User: The target is mycothiol acetyltransferase.

Target sequence: MTAPLEVRDARVEDADAVASIHVRSWRAAYRGLIDQEVLDSLSIPERAANWRRFIAEPLPTSLGILVAVRDGAVLGWASLGSGRDVDGVDDGEVYGIYADPDAWSTGVGRALLTAAEERIVDAGHTRAYLWVLDGNDRADAFYARQSWELDGATKIDERAGFTLREHRRMKMLAR

Starting minibinder: MARPLPDGFALLQTESRSVRIRSPRGRVFTVENLDFNNPDKVEARRDDGGDAEADPDFERLAQLARRALFRNFMR

This is the structural model for those sequences.
Amino acid sequence: MTAPLEVRDARVEDADAVASIHVRSWRAAYRGLIDQEVLDSLSIPERAANWRRFIAEPLPTSLGILVAVRDGAVLGWASLGSGRDVDGVDDGEVYGIYADPDAWSTGVGRALLTAAEERIVDAGHTRAYLWVLDGNDRADAFYARQSWELDGATKIDERAGFTLREHRRMKMLAR
Amino acid sequence: MARPLPDGFALLQTESRSVRIRSPRGRVFTVENLDFNNPDKVEARRDDGGDAEADPDFERLAQLARRALFRNFMR
Repeated sequence: MTAPLEVRDARVEDADAVASIHVRSWRAAYRGLIDQEVLDSLSIPERAANWRRFIAEPLPTSLGILVAVRDGAVLGWASLGSGRDVDGVDDGEVYGIYADPDAWSTGVGRALLTAAEERIVDAGHTRAYLWVLDGNDRADAFYARQSWELDGATKIDERAGFTLREHRRMKMLAR
Repeated sequence: MARPLPDGFALLQTESRSVRIRSPRGRVFTVENLDFNNPDKVEARRDDGGDAEADPDFERLAQLARRALFRNFMR
């Protein structure tokens, strides 16, 4: 019998696992969507150091960093807070949600998203949104199954060495 | 759109690789991330043209900006 999946707030000691999942999930999910040289350059130690600081002293705009845990192992994380975009200032936003590639299709993503939605509702938001990288069909299908719908917004995030093109999905919460 | 930050700072604007923050002394800083893989690698300027590094709020500003910019990398 498999140990139950638990979703809880991240702790500072989770930072290495969170960073590892961050890098590993980017490499797996974005192969063919983001330049391979960029994916290869990702740094787990640098991300772990920053996750440690962010978990220890979150900004007031954060509504939390959640981890999904089974049998003592962190299998995924989600980060959420106040909307970052001008037309979303009153909304919640899921900033990122990832499962370890070895735990895909085991319910980790759904558990994290459900908990994130509950947290956003508890903070008083009636609407939430998130951004999806263009071409990420797995994520689009996942969010569609969870009733997150395209709202027509797009954005381009240009950085040295690569460009991210994203589209937005939104969900009305707390009916 | 100003959102409170610790110690009397306020987050005025968030973009893909930069943030604008007002200090408790009322000065506005723009802080830009220079390296996707290293959120600590930032450049700050005062929007009024003054010397950002000489500002008494600079050290705390940089700490808060790095955390705000790191949040922008959570995709």

Nothing here is measured; all structures and outcomes are computed predictions.

Evaluate the binder edit L5F: is the mutant predicted to be better, worse, or equivalent?

Reply: Equivalent, by prediction. Binder L5, in the first strand, rests against target L59, and F5 does the same. The larger ring finds no new partner, so the starting design remains the incumbent.

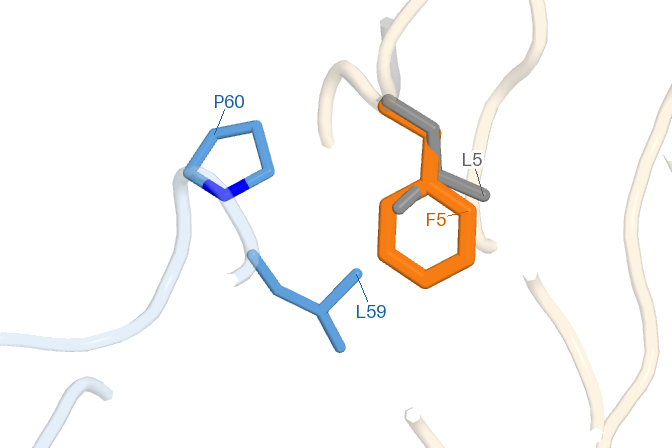
L5F beside target L59 and P60, with the old side chain gray, the new one orange and target residues blue. The close-ups each come from a single predicted structure, whose polar contacts are dashed; the discussion ignores those that don't recur across predictions.

User: Is this binder's predicted binding improved by P4N?

Reply: It appears not; little changes. Proline and asparagine alike only graze target P60 from the first strand, probably too lightly for their chemistry to matter. The incumbent stands.

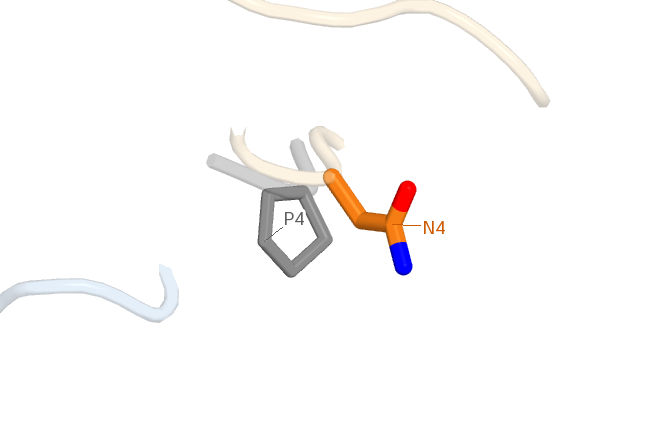
P4N, with no target residue near enough to be drawn.

User: Determine whether predicted binding rises after S16G.

Reply: Yes, it rises. Binder S16, in a loop, lies against target D157 and makes a backbone hydrogen bond to R159; G16 bonds to D157 instead. Binder N72 gains a backbone bond to target R159, while binder R75 bonds to the backbone of W131, moves away from K155 and loses its salt bridge with D157. Glycine's flexibility may let the loop settle more comfortably. This mutant becomes the incumbent.

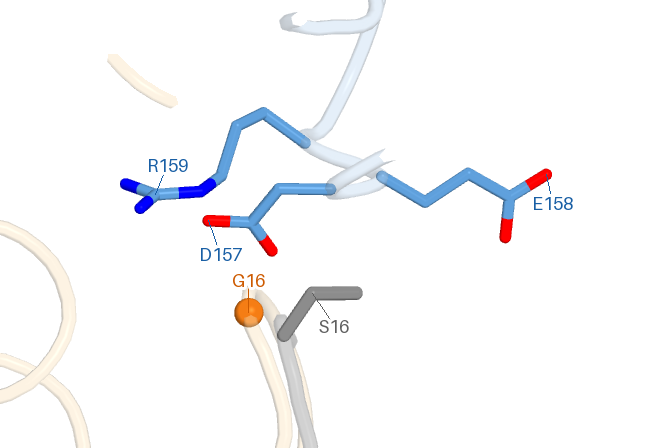
S16G beside target D157, E158 and R159.

User: Give a verdict on N72R: tighter, looser, or the same in the prediction?

Reply: About the same. Binder N72, in the helix, has a backbone hydrogen bond to target R159. R72 instead forms a salt bridge with target D157, but brings its positive charge near R159, and binder R71 loses a hydrogen bond to target Y95. Gains and costs may cancel. The incumbent keeps N72.

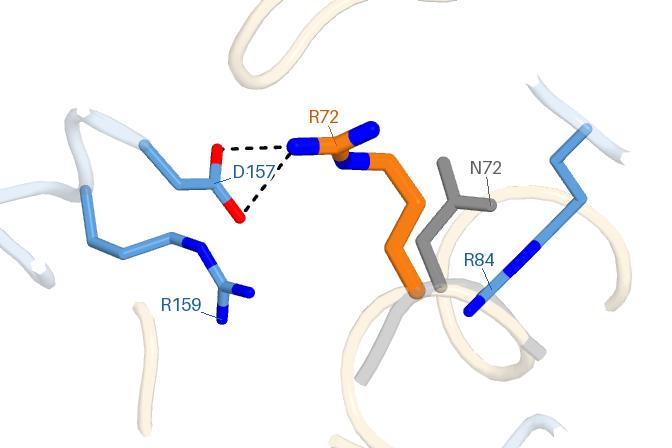
N72R with target R84, D157 and R159.

User: Comment on whether N37R is expected to favour or disfavour binding.

Reply: It is expected to favour binding. Binder N37, in a loop, hydrogen-bonds to the side chain and backbone of target S41, whereas R37 simply leans on it. Elsewhere, binder R67 gains contact with target F54, and binder R75 loses its bond to W131 and nears the positive R84 and K155. These contacts do not readily explain the gain. N37R joins the incumbent.

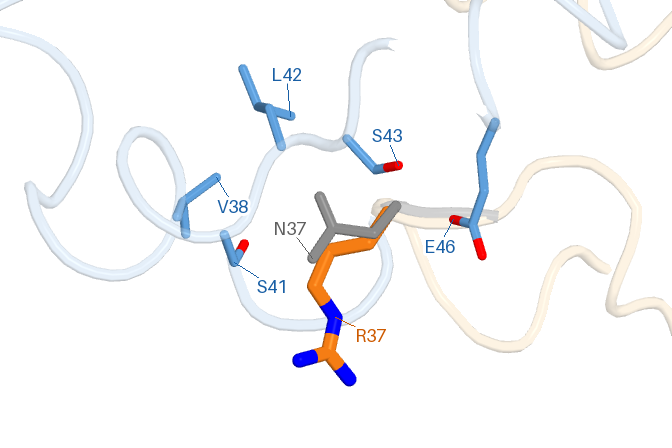
N37R among target V38, S41, L42, S43 and E46.

User: Does P39Q together with M74Y give better predicted affinity than the incumbent has?

Reply: No, far poorer predicted affinity, and the mutant cannot be placed reliably. In the incumbent, binder loop residue P39 touches target N50, and M74 nestles among target W51, F54, W77 and Y95. A rigid tyrosine may not fit where flexible methionine does, or losing proline may loosen the loop. Neither edit can be blamed individually, and both are dropped.

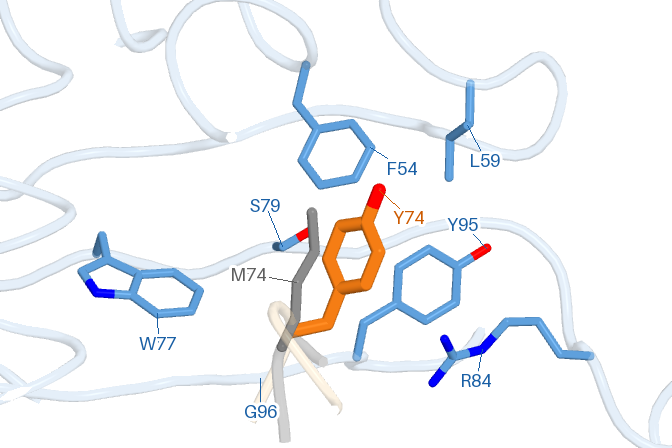
M74Y with target F54, L59, W77, S79, R84, Y95 and G96.

User: Evaluate N72D with R75K: a better, worse, or equivalent binder in the model?

Reply: A far worse binder in the model, and it sits differently on the target. Binder N72 hydrogen-bonds to target R84 and R159, whereas D72 lies against Y98. The terminal R75 forms salt bridges with target D157 and E166; K75 loses them and touches W131, still near the positive R84 and K155. Arginine's broad charged group may bridge those acids better, though the paired edits leave the cause open. Neither is kept.

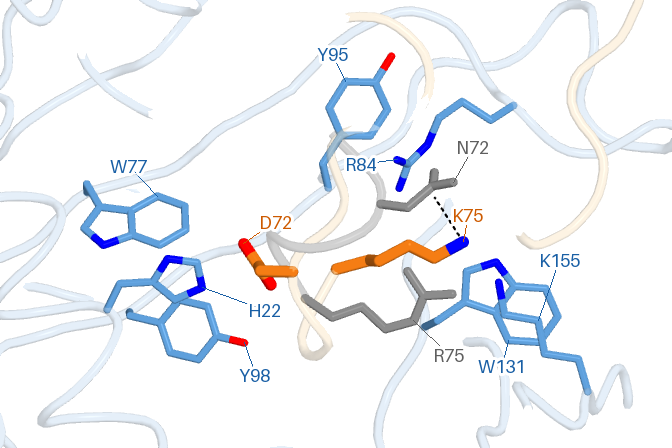
R75K and N72D with target H22, W77, R84, Y95, Y98, W131 and K155.

User: Is predicted binding improved by N72Y?

Reply: It appears not; it worsens. Y72 keeps the backbone bond to target R159, lies along that residue and bonds to the backbone of A160, but gives up asparagine's hydrogen bond to R84. Binder R67 and R71 both lose contact with target F54, and R71 loses its bond to T61. Accommodating the ring may disturb the helix's other contacts. N72 stays.

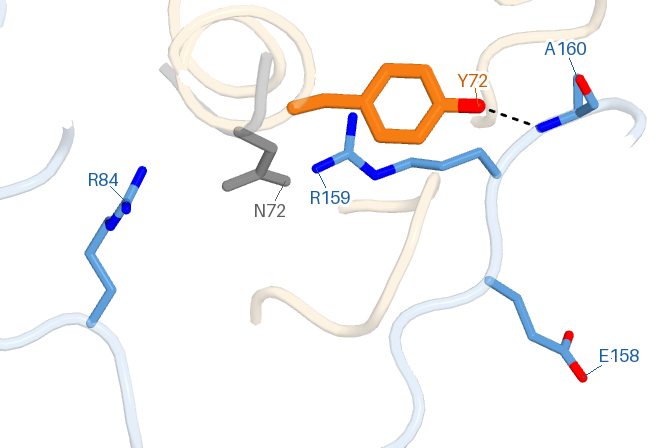
N72Y with target R84, E158, R159 and A160.

User: Determine whether modelled binding rises after N72K.

Reply: No, it falls steeply, and no dependable binding arrangement emerges. Lysine would put a positive charge where binder N72 bonds to target R84 and R159. Yet arginine was tolerated here in an earlier incumbent, so repulsion alone is an inadequate explanation, and the cause remains uncertain. The incumbent is unchanged.

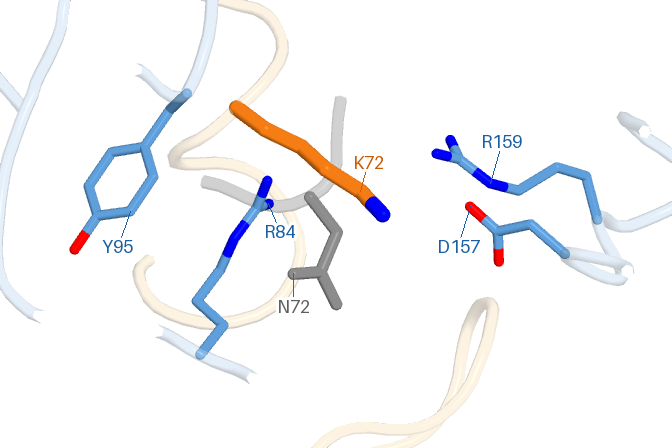
N72K laid onto the incumbent's pose, with target R84, Y95, D157 and R159.

User: Give a verdict on R17I: is binding predicted to be tighter, looser, or the same?

Reply: Much looser by prediction, with no trustworthy placement on the target. Binder R17, in a loop, pairs backbone to backbone with target E158 and rests against R159. A branched, nonpolar side chain may suit this charged edge poorly and upset that pairing. R17 is retained.

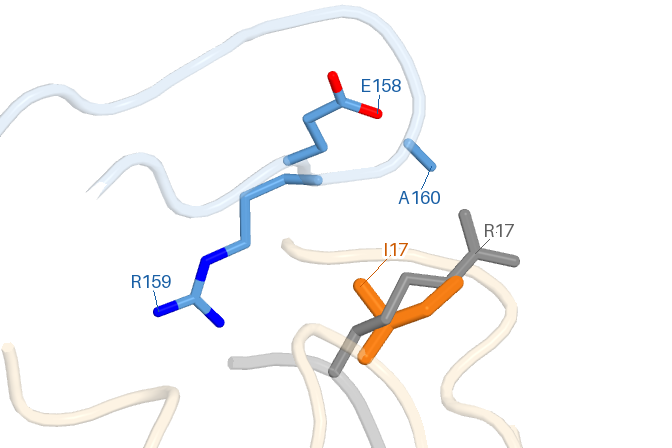
R17I beside target E158, R159 and A160.

User: Comment on whether P6N with R67K favours or disfavours binding in the prediction.

Reply: The pair favours predicted binding. In the binder's first strand, N6 keeps proline's contact with target P60 and adds E57. In the helix, K67 preserves arginine's salt bridge and hydrogen bond with target E57 and its contacts with F54 and L59, so either positive side chain seems to serve. Binder F36 gains a backbone bond with target A160 but leaves L42, and binder R3 loses a bond to V89. The credit cannot be divided, and both edits enter the incumbent.

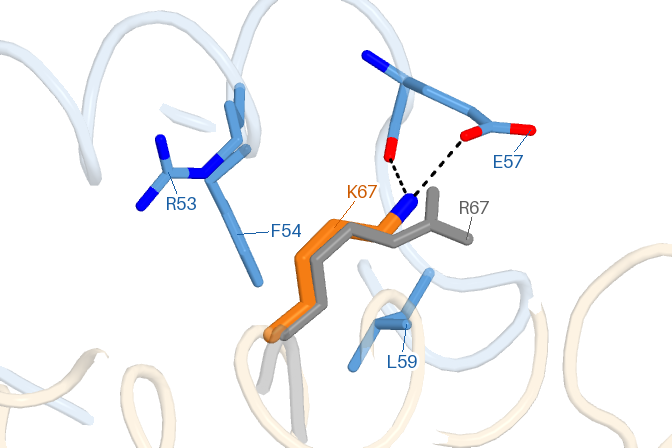
R67K with target R53, F54, E57 and L59.

User: Does F73Q give better expected affinity than the incumbent has?

Reply: Yes, better expected affinity. Binder F73, in the helix, lies against target R159. Q73 instead hydrogen-bonds to target R47 and, through its backbone, to H22, suggesting that an amide suits these polar surroundings better than a ring. Binder R17 also recovers its backbone pairing with target E158, and binder F36 returns to L42, although binder F70 loses R47 and F54. This mutant is the new incumbent.

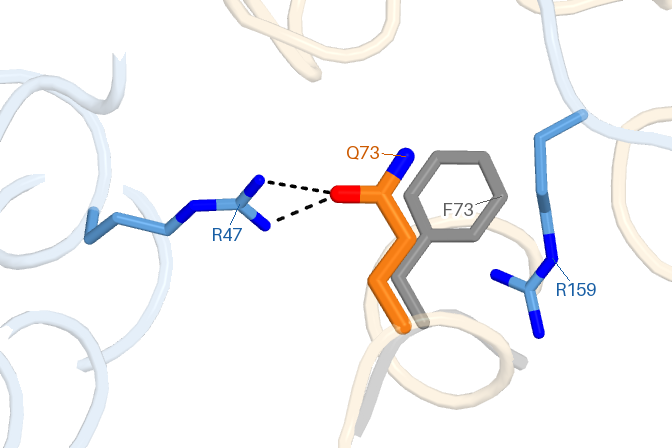
F73Q with target R47 and R159.

User: Evaluate R71Y with M74W: predicted to be better, worse, or equivalent?

Reply: Predicted to be far worse. Binder Y71, in the helix, still touches target F54, L59 and Y95, but trades arginine's hydrogen bonds to T61 and Y95 for a bond to S79. W74 abandons methionine's pocket of target W51, F54, W77 and Y95 for H22, W26, L42, R47 and F162. As with the M74Y mutant, a ring may be too bulky for that pocket, but neither mutant isolates position 74. Both edits are discarded.

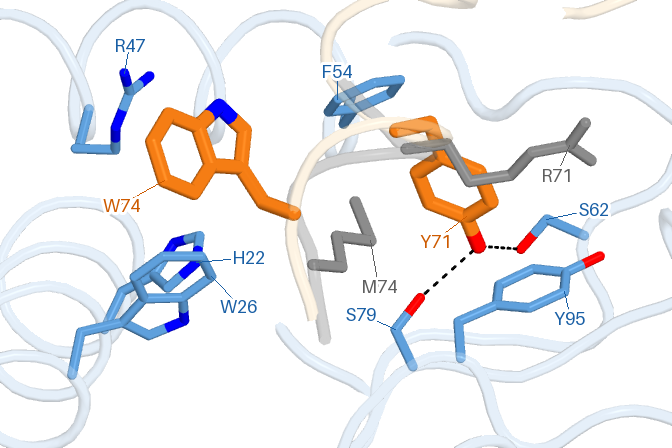
R71Y and M74W with target H22, W26, R47, F54, S62, S79 and Y95.

User: Is the binder improved by A68G, going by the prediction?

Reply: It appears not; predicted binding worsens greatly, and the complex becomes uncertain. Binder A68 only brushes target L59, so lost contact explains little. Glycine tends to destabilise helices, and may unsettle the one carrying binder K67, F70 and R71. A68 stays.

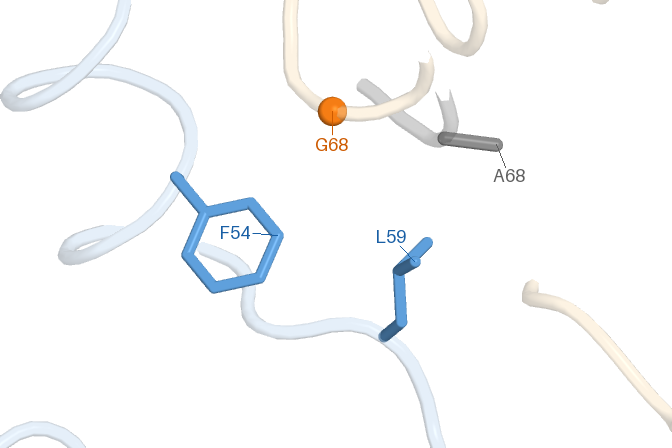
A68G laid onto the incumbent's pose, with target F54 and L59.

User: Determine whether computed binding rises after N33I.

Reply: No, it falls sharply, with no reliable fit to the target. Binder N33, in the fourth strand, has only glancing contact with target A160, which does not account for such a loss. It might help shape the following loop, which carries binder F36. The incumbent holds.

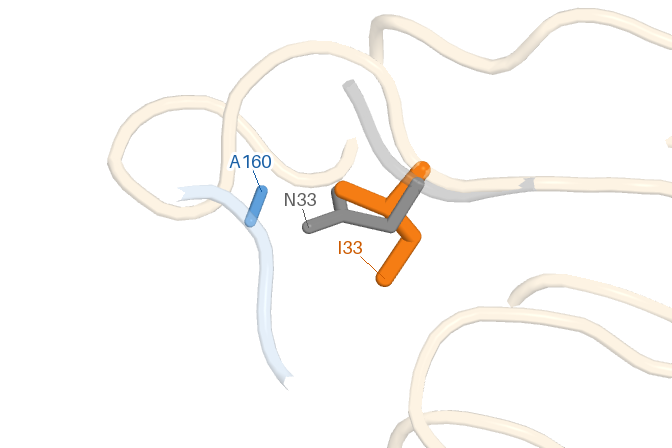
N33I laid onto the incumbent's pose, beside target A160.

User: Give a verdict on R17L: tighter, looser, or the same modelled binding?

Reply: Looser in the model. Binder L17 still meets target R159, but loses arginine's contact and backbone pairing with E158. Binder F36 also leaves target W26 and L42, and binder D40 loses its bond to N50, although F70 regains R47 and F54. Together with R17I, this suggests that the edge prefers a long polar side chain to a branched, greasy one. R17 stays.

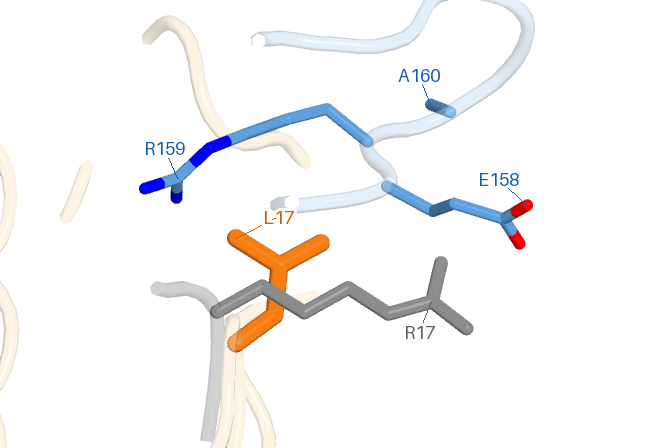
R17L beside target E158, R159 and A160.

User: Which design is best overall, and what does this target want from a binder?

Reply: The best carries P6N, S16G, N37R, R67K and F73Q. It is predicted to bind far better than the start, with a confidently modelled interface.

Final sequence: MARPLNDGFALLQTEGRSVRIRSPRGRVFTVENLDFRNPDKVEARRDDGGDAEADPDFERLAQLARKALFRNQMR

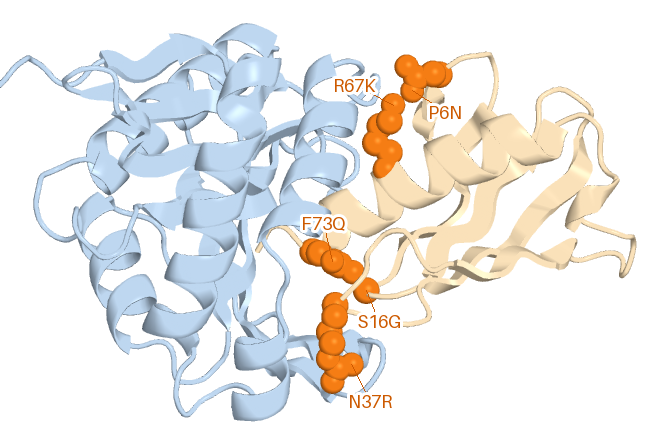
The whole final complex, target pale blue and binder pale orange, with side chains that differ from the start as orange spheres.

The predictions favour an interface centred on the binder's helix and tail. Flexible, nonpolar M74 fills the pocket of target W51, F54, W77 and Y95, with aromatic F70 against N50 and W51. Binder R71 hydrogen-bonds to target T61 and Y95, and binder R75 reaches the acidic E93, D157 and E166. Amides suit binder positions 72 and 73, beside target R84 and R47, while positive side chains at 60 and 67 pair with target E57.

In the binder's loops, the predictions favour glycine at 16 and arginine at 17 along target D157 to R159, and arginine at 37 beside S41. Binder F36 supplies a ring against target W26 and F162, and D40 an acid for R53, though neither was varied. Binder positions 4 and 5 tolerate the changes tried.

The predictions argue against isoleucine or leucine at 17, isoleucine at 33, glycine at 68, and tyrosine or lysine at 72. Rings at 71 or 74, glutamine at 39, aspartate at 72 and lysine at 75 also look risky, though each appears only alongside another edit.